The target is a DUF5666 domain-containing protein from an unclassified Anaeromyxobacter.

Target sequence: MKRTRTLTLLATLLTAPAAAAHEQGGRAMGVVESVTAQQLVVKTADGHSVAFTVTPETRFFRGEKPARREDVQVGQRAVIRGTHVGERLRADTVKLGAEKAPR

Starting antibody Fv, with VH and VL each numbered sequentially: VH: QVQLVQSGAEVKKPGSSVKVSCKASGYTFTYFFINWVRQAPGQGLEWMGEIDVEAGITYYNEKFKAKATITADKSTSTAYMELSSLRSEDTAVYYCARDDYDFDSAFAYWGQGTTVTVSS VL: DIQMTQSPSSLSASVGDRVTITCRASQDISDAVNWYQQKPGKAPKLLIYYADNLESGVPSRFSGSGSGTDFTFTISSLQPEDIATYFCQQMVQDPLTFGGGTKVEIK

Folding the sequences together gives this model.
């Protein structure tokens, strides 16, 4: 089902992403569900949505080249390295897929 | 071309420490993470952690967090891993590796390995 | 932690045989699996990334397939230089984990 509900996103933010990641840092591979100046959300293969806070220090890459937050598009594959800040995940590095999409 | 050259073999006594170096060349050092992988004699591969060499942020396998300290020096394009309070079970080959291909941790480039032997 | 259960742990085959190695992940990892070859005394060498992509310079007799939890690595016609230990590796989440390895020998 492609219909993503606001209720599902809220529930995932409260229960799953922080609990599934390691305490010192998180790694999430998934498909971008949403991107704003302050937040990046990806959906992992097992169906969970993981939200990351975007900050001015967040670095973006596509392949071997630097990229910008504005290059992030909903529906593309991304790998995010994050650090737990309290119960939230801060995005440290966002690597965008160049040629291979998730299956 | 991309090369990772590691420091030479070490023979250490229990309780001491060792610092392994990994000098990178042939690419922009700050665009990729350096990973550390260990292999005990006759055993498989264990990921120890990685460092974002630009930011200096290190991500550890929890199993090795108290044993290993991973650092990097951007000015010399060199990553380091220090092992503390060495014990006989720390005897292993330690590899540095760089990811390849976009945004994944597929390790296309490996150092030659550094054998650390801990014995009385 | 994601377990990567690799089988068999060892095998013997003749030159020219098809060799198949499997890896099962303890959870859905989509196609985020890599395969490595390691010869004695050498660093691992990446052969296959993202389940079925052949790394540059790797002979076409090597291939991979699978998605989700079940992954297969195949050597279509075993050659003498393929004597090695082969490992799968997941790259979805920390800690990154490898399968236990499959030692391939010529009988």
């Amino acid at each position: 089902m492609k219909r993503t509900r606001t209720l599902t996103l809220l529930a995932t933010l409260l229960t799953a992403p922080a609990a599934a990641a390691h305490e010192q840092g998180g790694r999430a591979m998934g498909v971008v569900e949403s991107v704003t100046a302050q937040q990046l959300v990806v959906k992992t293969a097992d169906g969970h949505s993981v939200a990351f806070t975007v900050t001015p220090e967040t670095r973006f890459f596509r392949g071997e080249k630097p990229a910008r937050r504005e290059d992030v598009q909903v529906g593309q594959r991304a790998v995010i390295r994050g650090t737990h800040v309290g119960e939230r995940l801060r995005a440290d590095t966002v690597k965008l897929g160049a040629e291979k999409a998730p299956r | 071309q991309v090369q990772l050259v590691q420091s030479g073999a070490e023979v250490k006594k229990p309780g001491s420490s060792v610092k392994v170096s990994c000098k990178a060349s042939g690419y922009t050092f700050t665009y990729f993470f350096i990973n550390w992988v260990r292999q005990a004699p006759g055993q498989g591969l264990e990921w120890m952690g990685e460092i974002d060499v630009e930011a200096g942020i290190t991500y550890y396998n929890e199993k090795f967090k108290a044993k290993a300290t991973i650092t990097a020096d951007k000015s010399t394009s060199t990553a380091y891993m220090e092992l503390s309070s060495l014990r006989s079970e720390d005897t292993a080959v330690y590899y540095c590796a760089r990811d390849d291909y976009d945004f994944d941790s597929a390790f296309a480039y490996w150092g030659q390995g550094t054998t650390v032997t801990v014995s009385s | 932690d994601i377990q990567m259960t690799q089988s068999p742990s060892s095998l013997s085959a003749s030159v020219g045989d098809r060799v198949t190695i499997t890896c099962r992940a303890s959870q859905d990892i989509s196609d985020a699996v890599n395969w490595y070859q390691q010869k004695p005394g050498k660093a691992p060498k990446l052969l296959i990334y993202y389940a079925d992509n052949l790394e540059s310079g790797v002979p076409s007799r090597f291939s991979g397939s699978g998605s989700g939890t079940d992954f297969t690595f195949t050597i279509s016609s075993l050659q003498p230089e393929d004597i090695a230990t082969y490992f799968c590796q997941q790259m979805v989440q920390d800690p990154l984990t490898f399968g236990g390895g499959t030692k391939v020998e010529i009988k």

All structures and binding effects described here are computed predictions, and none has been measured.

## Variant 1

VH F32W + VH F33M + VL P95V gives a predicted loss, so the starting design remains the incumbent. In CDR-H1, VH W32 keeps the old ring's packing on target E64 and adds G63, while VH M33 trades target T93 for R81. VL 95, in CDR-L3, has no steady contact either way, but neighboring VL D94 loses its salt bridge to target R81. The extra packing may not repay that loss.

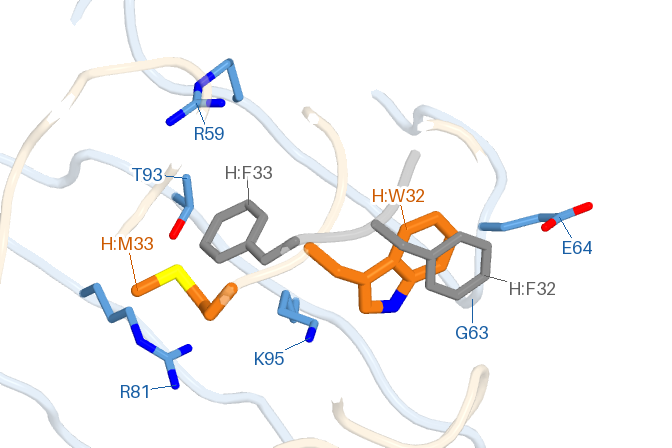
VH F32W and F33M near target E64, R81 and T93, with old side chains gray, new ones orange and target residues blue. Throughout, dashed lines are the polar contacts of just the one model drawn; the discussion ignores those that don't recur across predictions.

## Variant 2

With VL S30M + VL P95R + VL L96Q, computed binding goes down sharply. No reliable pose emerges, so only the old contacts offer clues. VL S30, in CDR-L1, grazes target A45, and VL L96, in CDR-L3, packs on target R27. Polar glutamine may cover that arginine's hydrocarbon stem poorly, and removing the proline may loosen the loop.

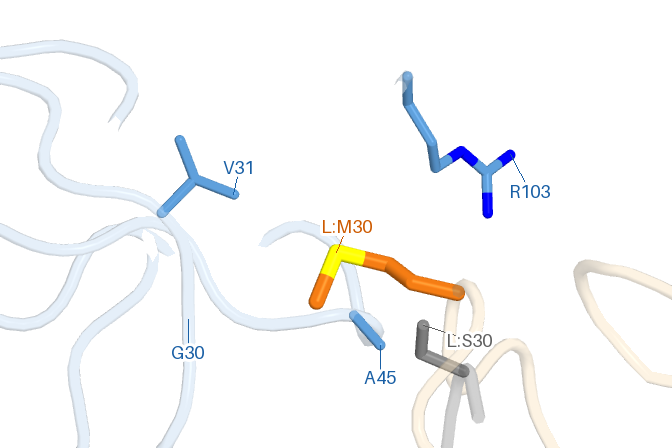
VL S30M with target G30, V31, A45 and R103.

## Variant 3

VL D28L + VL P95Q is disfavored by the calculation. In CDR-L1, VL L28 only brushes target A45 and D46, hardly more than the aspartate did, and VL 95 still has no steady partner. Elsewhere, the VL D94 salt bridge to target R81 and the VH Y59 hydrogen bond to target D92 disappear, suggesting an indirect cost.

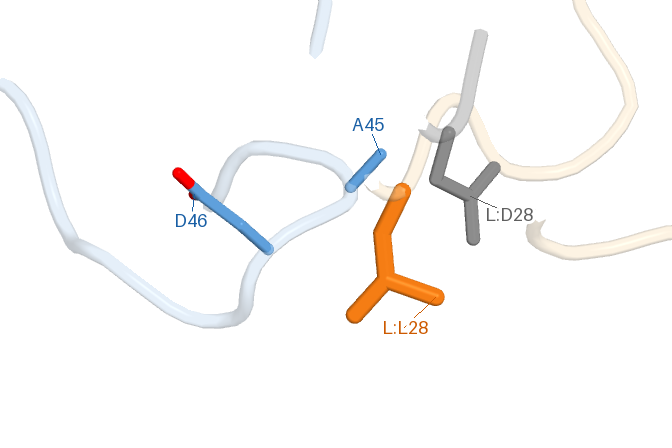
VL D28L beside target A45 and D46.

## Variant 4

The modelled interface deteriorates badly with VH F103D + VL V92W. In CDR-H3, VH F103 lies across target R77, V79, K95, L96 and G97, a patch of nonpolar groups and long side-chain stems. Aspartate holds none of these contacts. The pose shifts, and VL 92 in CDR-L3, formerly just within reach of target R27 and M29, now packs on T44. Either the lost ring or the added bulk could be responsible.

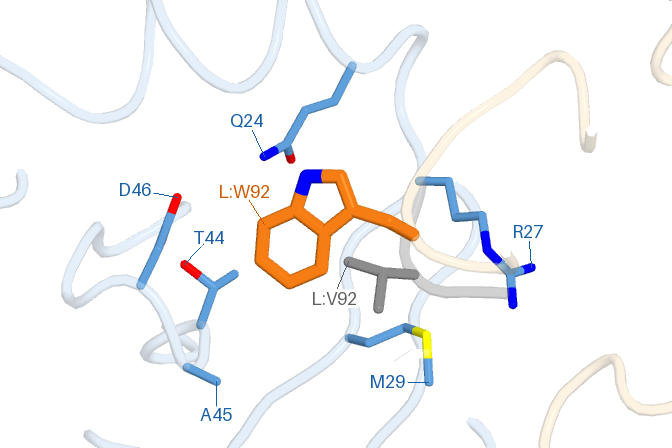
VL V92W with target R27, M29 and T44 among the surrounding residues.

## Variant 5

VH D102V + VH S105D + VL P95V brings a large predicted loss. In the incumbent's CDR-H3, VH D102 skims target G63 and A98, and VH S105 hydrogen-bonds to target R27. An aspartate might seem a natural partner for that arginine, but the variant has no dependable pose in which to judge it. Changes to both CDR3 loops may disturb their shape.

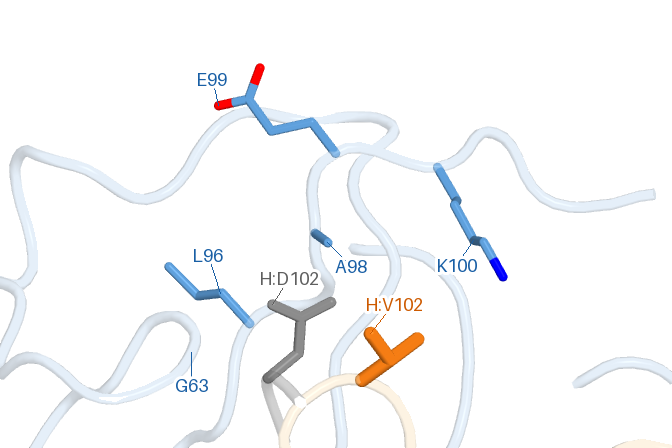
VH D102V near target G63, L96 and A98.

## Variant 6

Computed binding goes up with VH F32H + VH E54Y + VL L96F, which becomes the incumbent. VH H32 turns simple packing on target E64 into a hydrogen bond, a good use of a polar ring beside a carboxylate. VH Y54, in CDR-H2, and VL F96 keep their predecessors' packing on target R59 and R27, respectively, now with aromatic faces that suit arginine. VH Y31 also gains packing on target F61 and a backbone hydrogen bond to K95, although VH S105 loses its bond to target R27. No single swap can be credited.

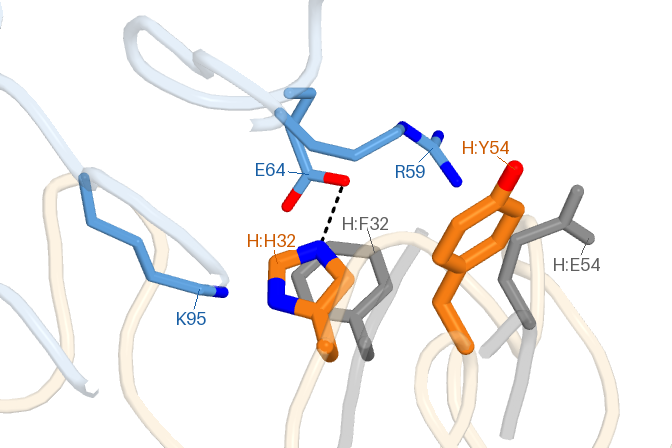
VH F32H and E54Y with target R59, E64 and K95.

## Variant 7

VH F103Y + VL D31G + VL N53A leaves computed binding about level, and the incumbent stays. VH Y103 holds none of the phenylalanine's packing. VL 31, in CDR-L1, gives up its salt bridge to target R77, and VL 53, in CDR-L2, its hydrogen bond to target R103. A new salt bridge from VH E50 to target R27 may compensate, but the contacts do not really explain why so much can go at no apparent cost.

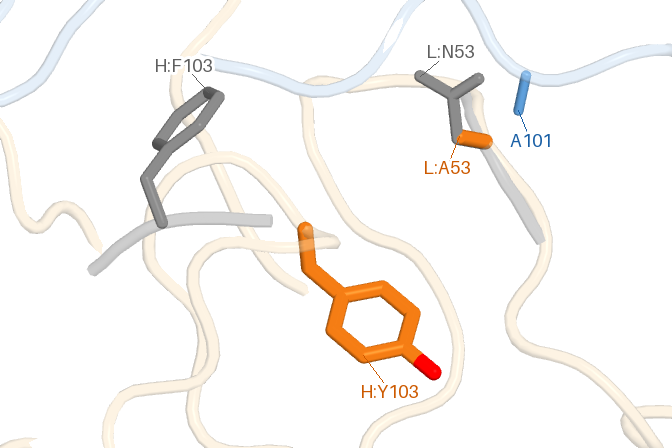
VH F103Y and VL N53A with target A101, the old binder overlaid on the new pose.

## Variant 8

The calculation strongly disfavors VH D52A + VH D104Y + VL F96W. Alanine cannot keep the hydrogen bond from VH D52, in CDR-H2, to target T93. In CDR-H3, VH D104 loses both its salt bridge and its backbone hydrogen bond to target R27, and the tyrosine lands on target R5 and A101 as the pose shifts. VL W96 spreads over target G26, R27 and R81, but broader packing appears a poor exchange for those polar anchors.

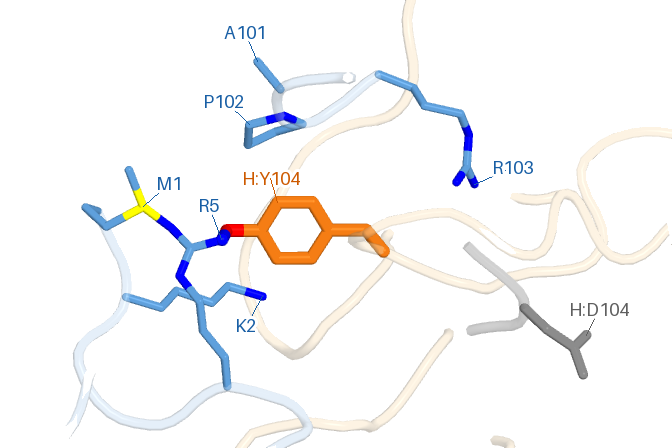
VH D104Y near target R5 and A101, the old binder overlaid on the new pose.

## Variant 9

For VH D52L + VH F103K, the result is a predicted loss. VH L52 packs on target T93 but cannot hydrogen-bond to it as aspartate does. VH K103 makes no steady contact, plausibly because a positive charge is unwelcome between target R77 and K95. Next door, VH D104 also loses its hold on target R27.

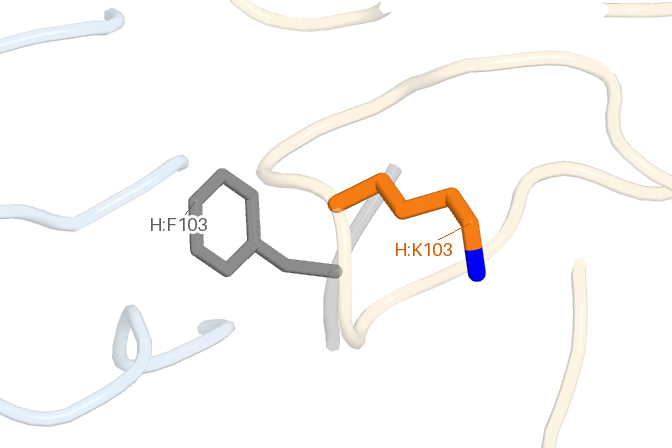
VH F103K, with the old binder overlaid on the new pose and no target residue close enough to draw.

## Variant 10

Computed binding goes down steeply with VH Y59A + VH F103E + VL D31W, and no trustworthy pose is found. In the incumbent, VH Y59 in CDR-H2 packs on target G25 and R81 and hydrogen-bonds to D92, a reach alanine lacks. The other swaps remove the ring on the target V79 patch and the charge paired with target R77. Weakening several sites together probably leaves too little to fix the orientation.

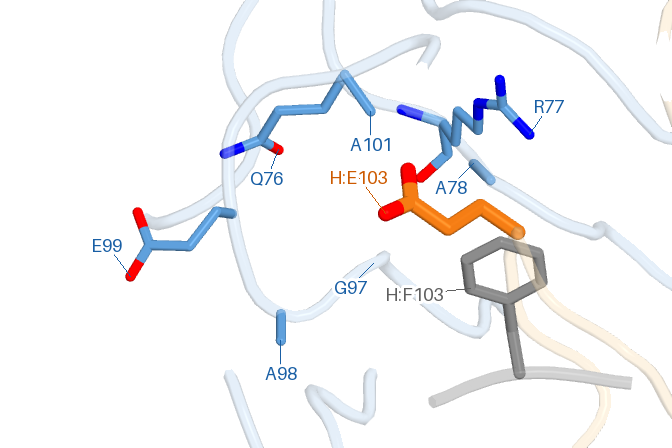
VH F103E near target R77, A78 and G97, the variant overlaid on the incumbent's pose.

## Variant 11

VH Y59E + VL Q93N produces a large predicted loss. The swaps remove the tyrosine that spans target G25, R81 and D92 and shorten VL Q93, in CDR-L3, which packs on and hydrogen-bonds to target H22. Glutamate could in principle pair with target R81 or be repelled by D92. With no convincing pose, neither possibility can be separated from the effect of the shorter amide.

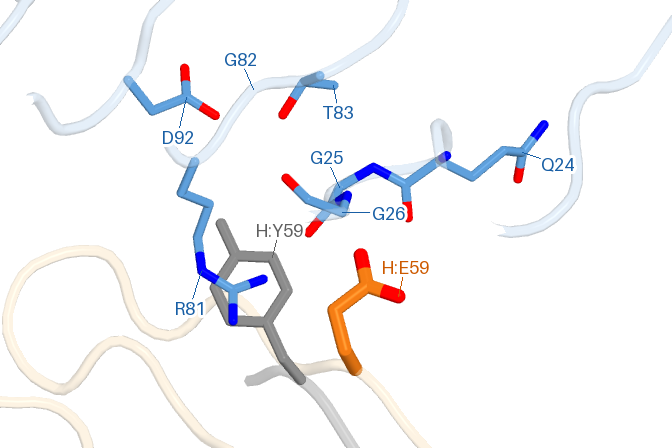
VH Y59E with target G25, R81 and D92 among its neighbors.

## Variant 12

The modelled interface deteriorates with VH D52N + VL N53Q, conservative as both swaps are. VH N52 keeps the hydrogen bond to target T93 but lacks the charge that may suit this basic surface. The longer VL Q53 loses the hydrogen bond to target R103 and only grazes K100, although VL D52 picks up a salt bridge to target R103. VH F33 and VH F103 both slip off target K95, which may contribute.

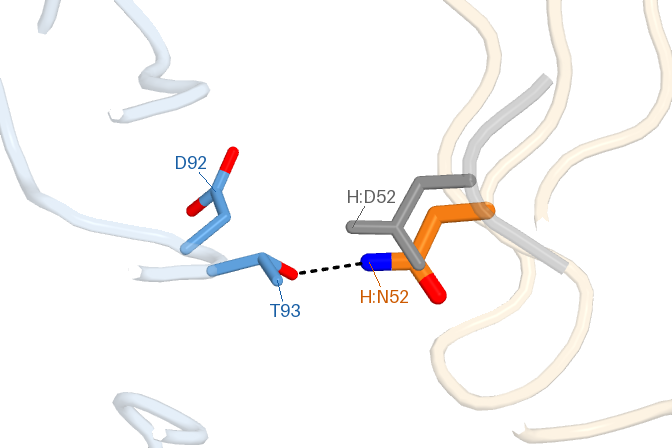
VH D52N beside target D92 and T93.

## Variant 13

VH Y101H + VL A32K is disfavored by the calculation. In CDR-H3, VH Y101 packs on target E64, whereas histidine finds no steady partner. In CDR-L1, VL K32 packs on target M29, which alanine scarcely reaches, but also brings a positive charge close to target R77. That repulsion, along with lost bonds from VH D104 to target R27, could outweigh the added packing.

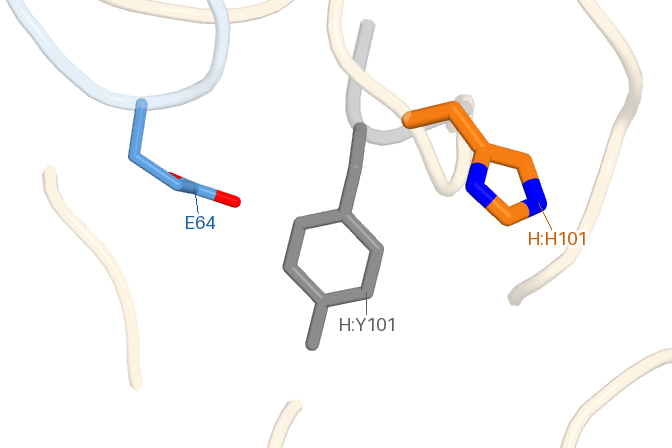
VH Y101H with target E64.

## Variant 14

VH E50T + VL Y50I gives a predicted gain and becomes the incumbent. In CDR-H2, VH 50 gives up a salt bridge to target R81, and in CDR-L2, VL 50 gives up packing on target R77. Each new side chain only brushes its old partner, so the contacts do not explain the gain. Smaller residues may relieve crowding, or threonine may avoid the cost of partly burying a charge.

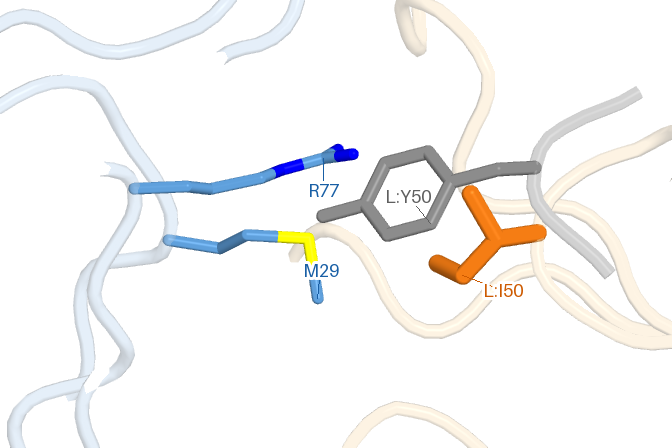
VL Y50I with target M29 and R77.

## Variant 15

With VH Y101L + VL I50R, computed binding goes down. VH L101 loses the tyrosine's contact with target E64 and has no polar group to offer it. VL R50 puts a positive charge beside target R77, where isoleucine is neutral. The pose shifts and VH Y31 leaves target F61 and P66. As in variant 13, a loss accompanies both a like charge near target R77 and a broken contact with E64.

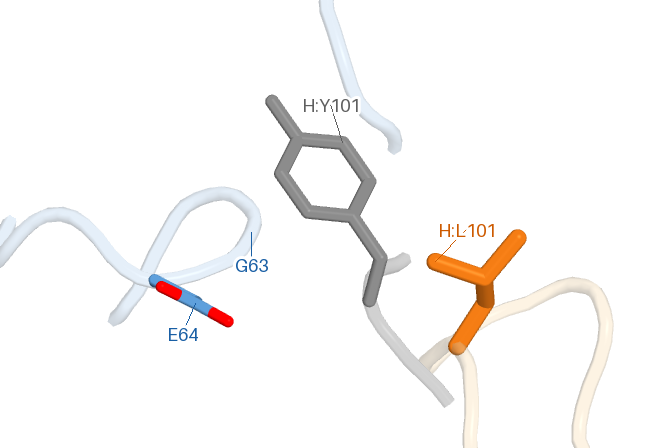
VH Y101L near target G63 and E64.

## Variant 16

The modelled interface deteriorates markedly with VH I57L + VH S105W. Both positions go from glancing contact to packing: VH L57, in CDR-H2, on target D92, and VH W105 on target M29 and R77. However, VH F103 loses target R77, and VH D102 loses a hydrogen bond to the backbone of target A98. The bulky tryptophan may gain its contacts by displacing the rest of CDR-H3.

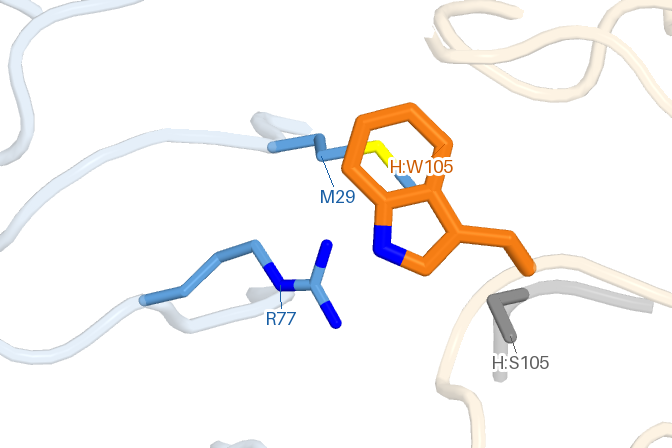
VH S105W against target M29 and R77.

## Variant 17

VH Y59D + VH Y101S is favored by the calculation and becomes the incumbent. VH 59 exchanges packing on target R81 and a hydrogen bond to D92 for a salt bridge to R81 and hydrogen bonds to the backbone of target G25 and G26. Glycines leave their backbone accessible, which suits a short carboxylate. VH S101 keeps the packing on target E64 and adds a hydrogen bond. VH D104 also pairs with target R81, while VL D94 lets go of it.

Both new residues make plausible contributions. The contrast with glutamate in variant 11 hints that length matters at VH 59, though the accompanying swaps and the incumbent differ.

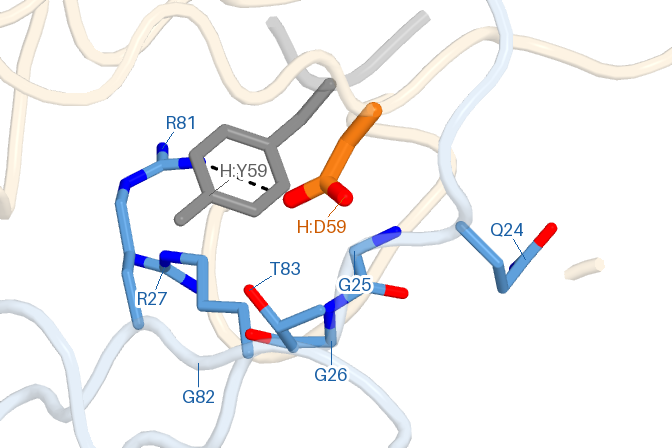
VH Y59D with target G25, G26 and R81 among the nearby residues.

## Variant 18

VH S101Y + VH D102Y + VL M91L causes a large predicted loss, leaving no credible pose and the incumbent in place. Restoring tyrosine removes the serine hydroxyl that bonds to target E64, and a second ring replaces VH D102, which only skirts target G63 and L96 to A98. Adjacent tyrosines may crowd CDR-H3. VL M91, in CDR-L3, bonds to target R27 through its backbone, so leucine would presumably affect that bond only indirectly.

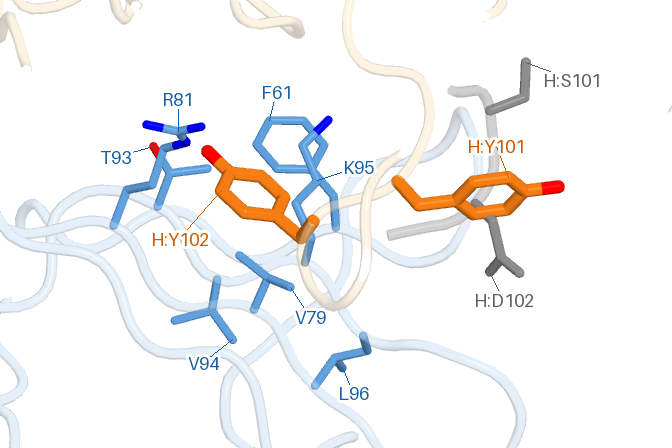
VH S101Y and D102Y near target F61, V79 and K95, the variant overlaid on the incumbent's pose.

## What the predictions favor

Variant 17 is the best design overall, with a confidently modelled interface and a large predicted gain over the start. It carries VH F32H + VH E50T + VH E54Y + VH Y59D + VH Y101S + VL Y50I + VL L96F.

Final design: VH: QVQLVQSGAEVKKPGSSVKVSCKASGYTFTYHFINWVRQAPGQGLEWMGTIDVYAGITDYNEKFKAKATITADKSTSTAYMELSSLRSEDTAVYYCARDDSDFDSAFAYWGQGTTVTVSS VL: DIQMTQSPSSLSASVGDRVTITCRASQDISDAVNWYQQKPGKAPKLLIYIADNLESGVPSRFSGSGSGTDFTFTISSLQPEDIATYFCQQMVQDPFTFGGGTKVEIK

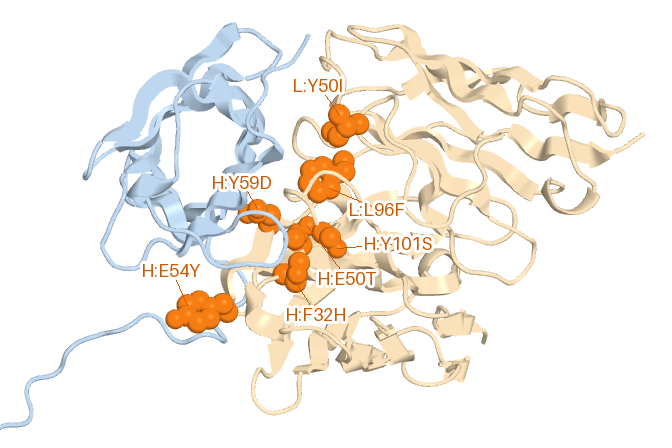
The final complex, with the target pale blue, the binder pale orange and side chains that differ from the start as orange spheres.

The predictions favor meeting this largely basic surface with well-placed acids. VH D59 and D104 pair with target R81, VH D104 also with R27, VH D52 with R59, VH D99 with K95, and VL D31 with R77. The acidic exception, target E64, takes hydrogen bonds from VH H32 and S101 and a salt bridge from VH R98.

Aromatic rings supply much of the packing: VH Y31 on target F61 and P66, VH F33 on R81, T93 and K95, VH Y54 on R59, VH F103 on the V79 patch, and VL F96 on R27. Compact, neutral residues suit VH 50 and VL 50, so not every possible contact is worth keeping.

Because swaps always come in groups, the cautions are inferences. The calculations argue against positive charge near target R77, charged residues at VH 103, and extra bulk at VH 102, 104 and 105. They also favor keeping VH D52 and VL P95, since every variant that replaces either shows a predicted loss.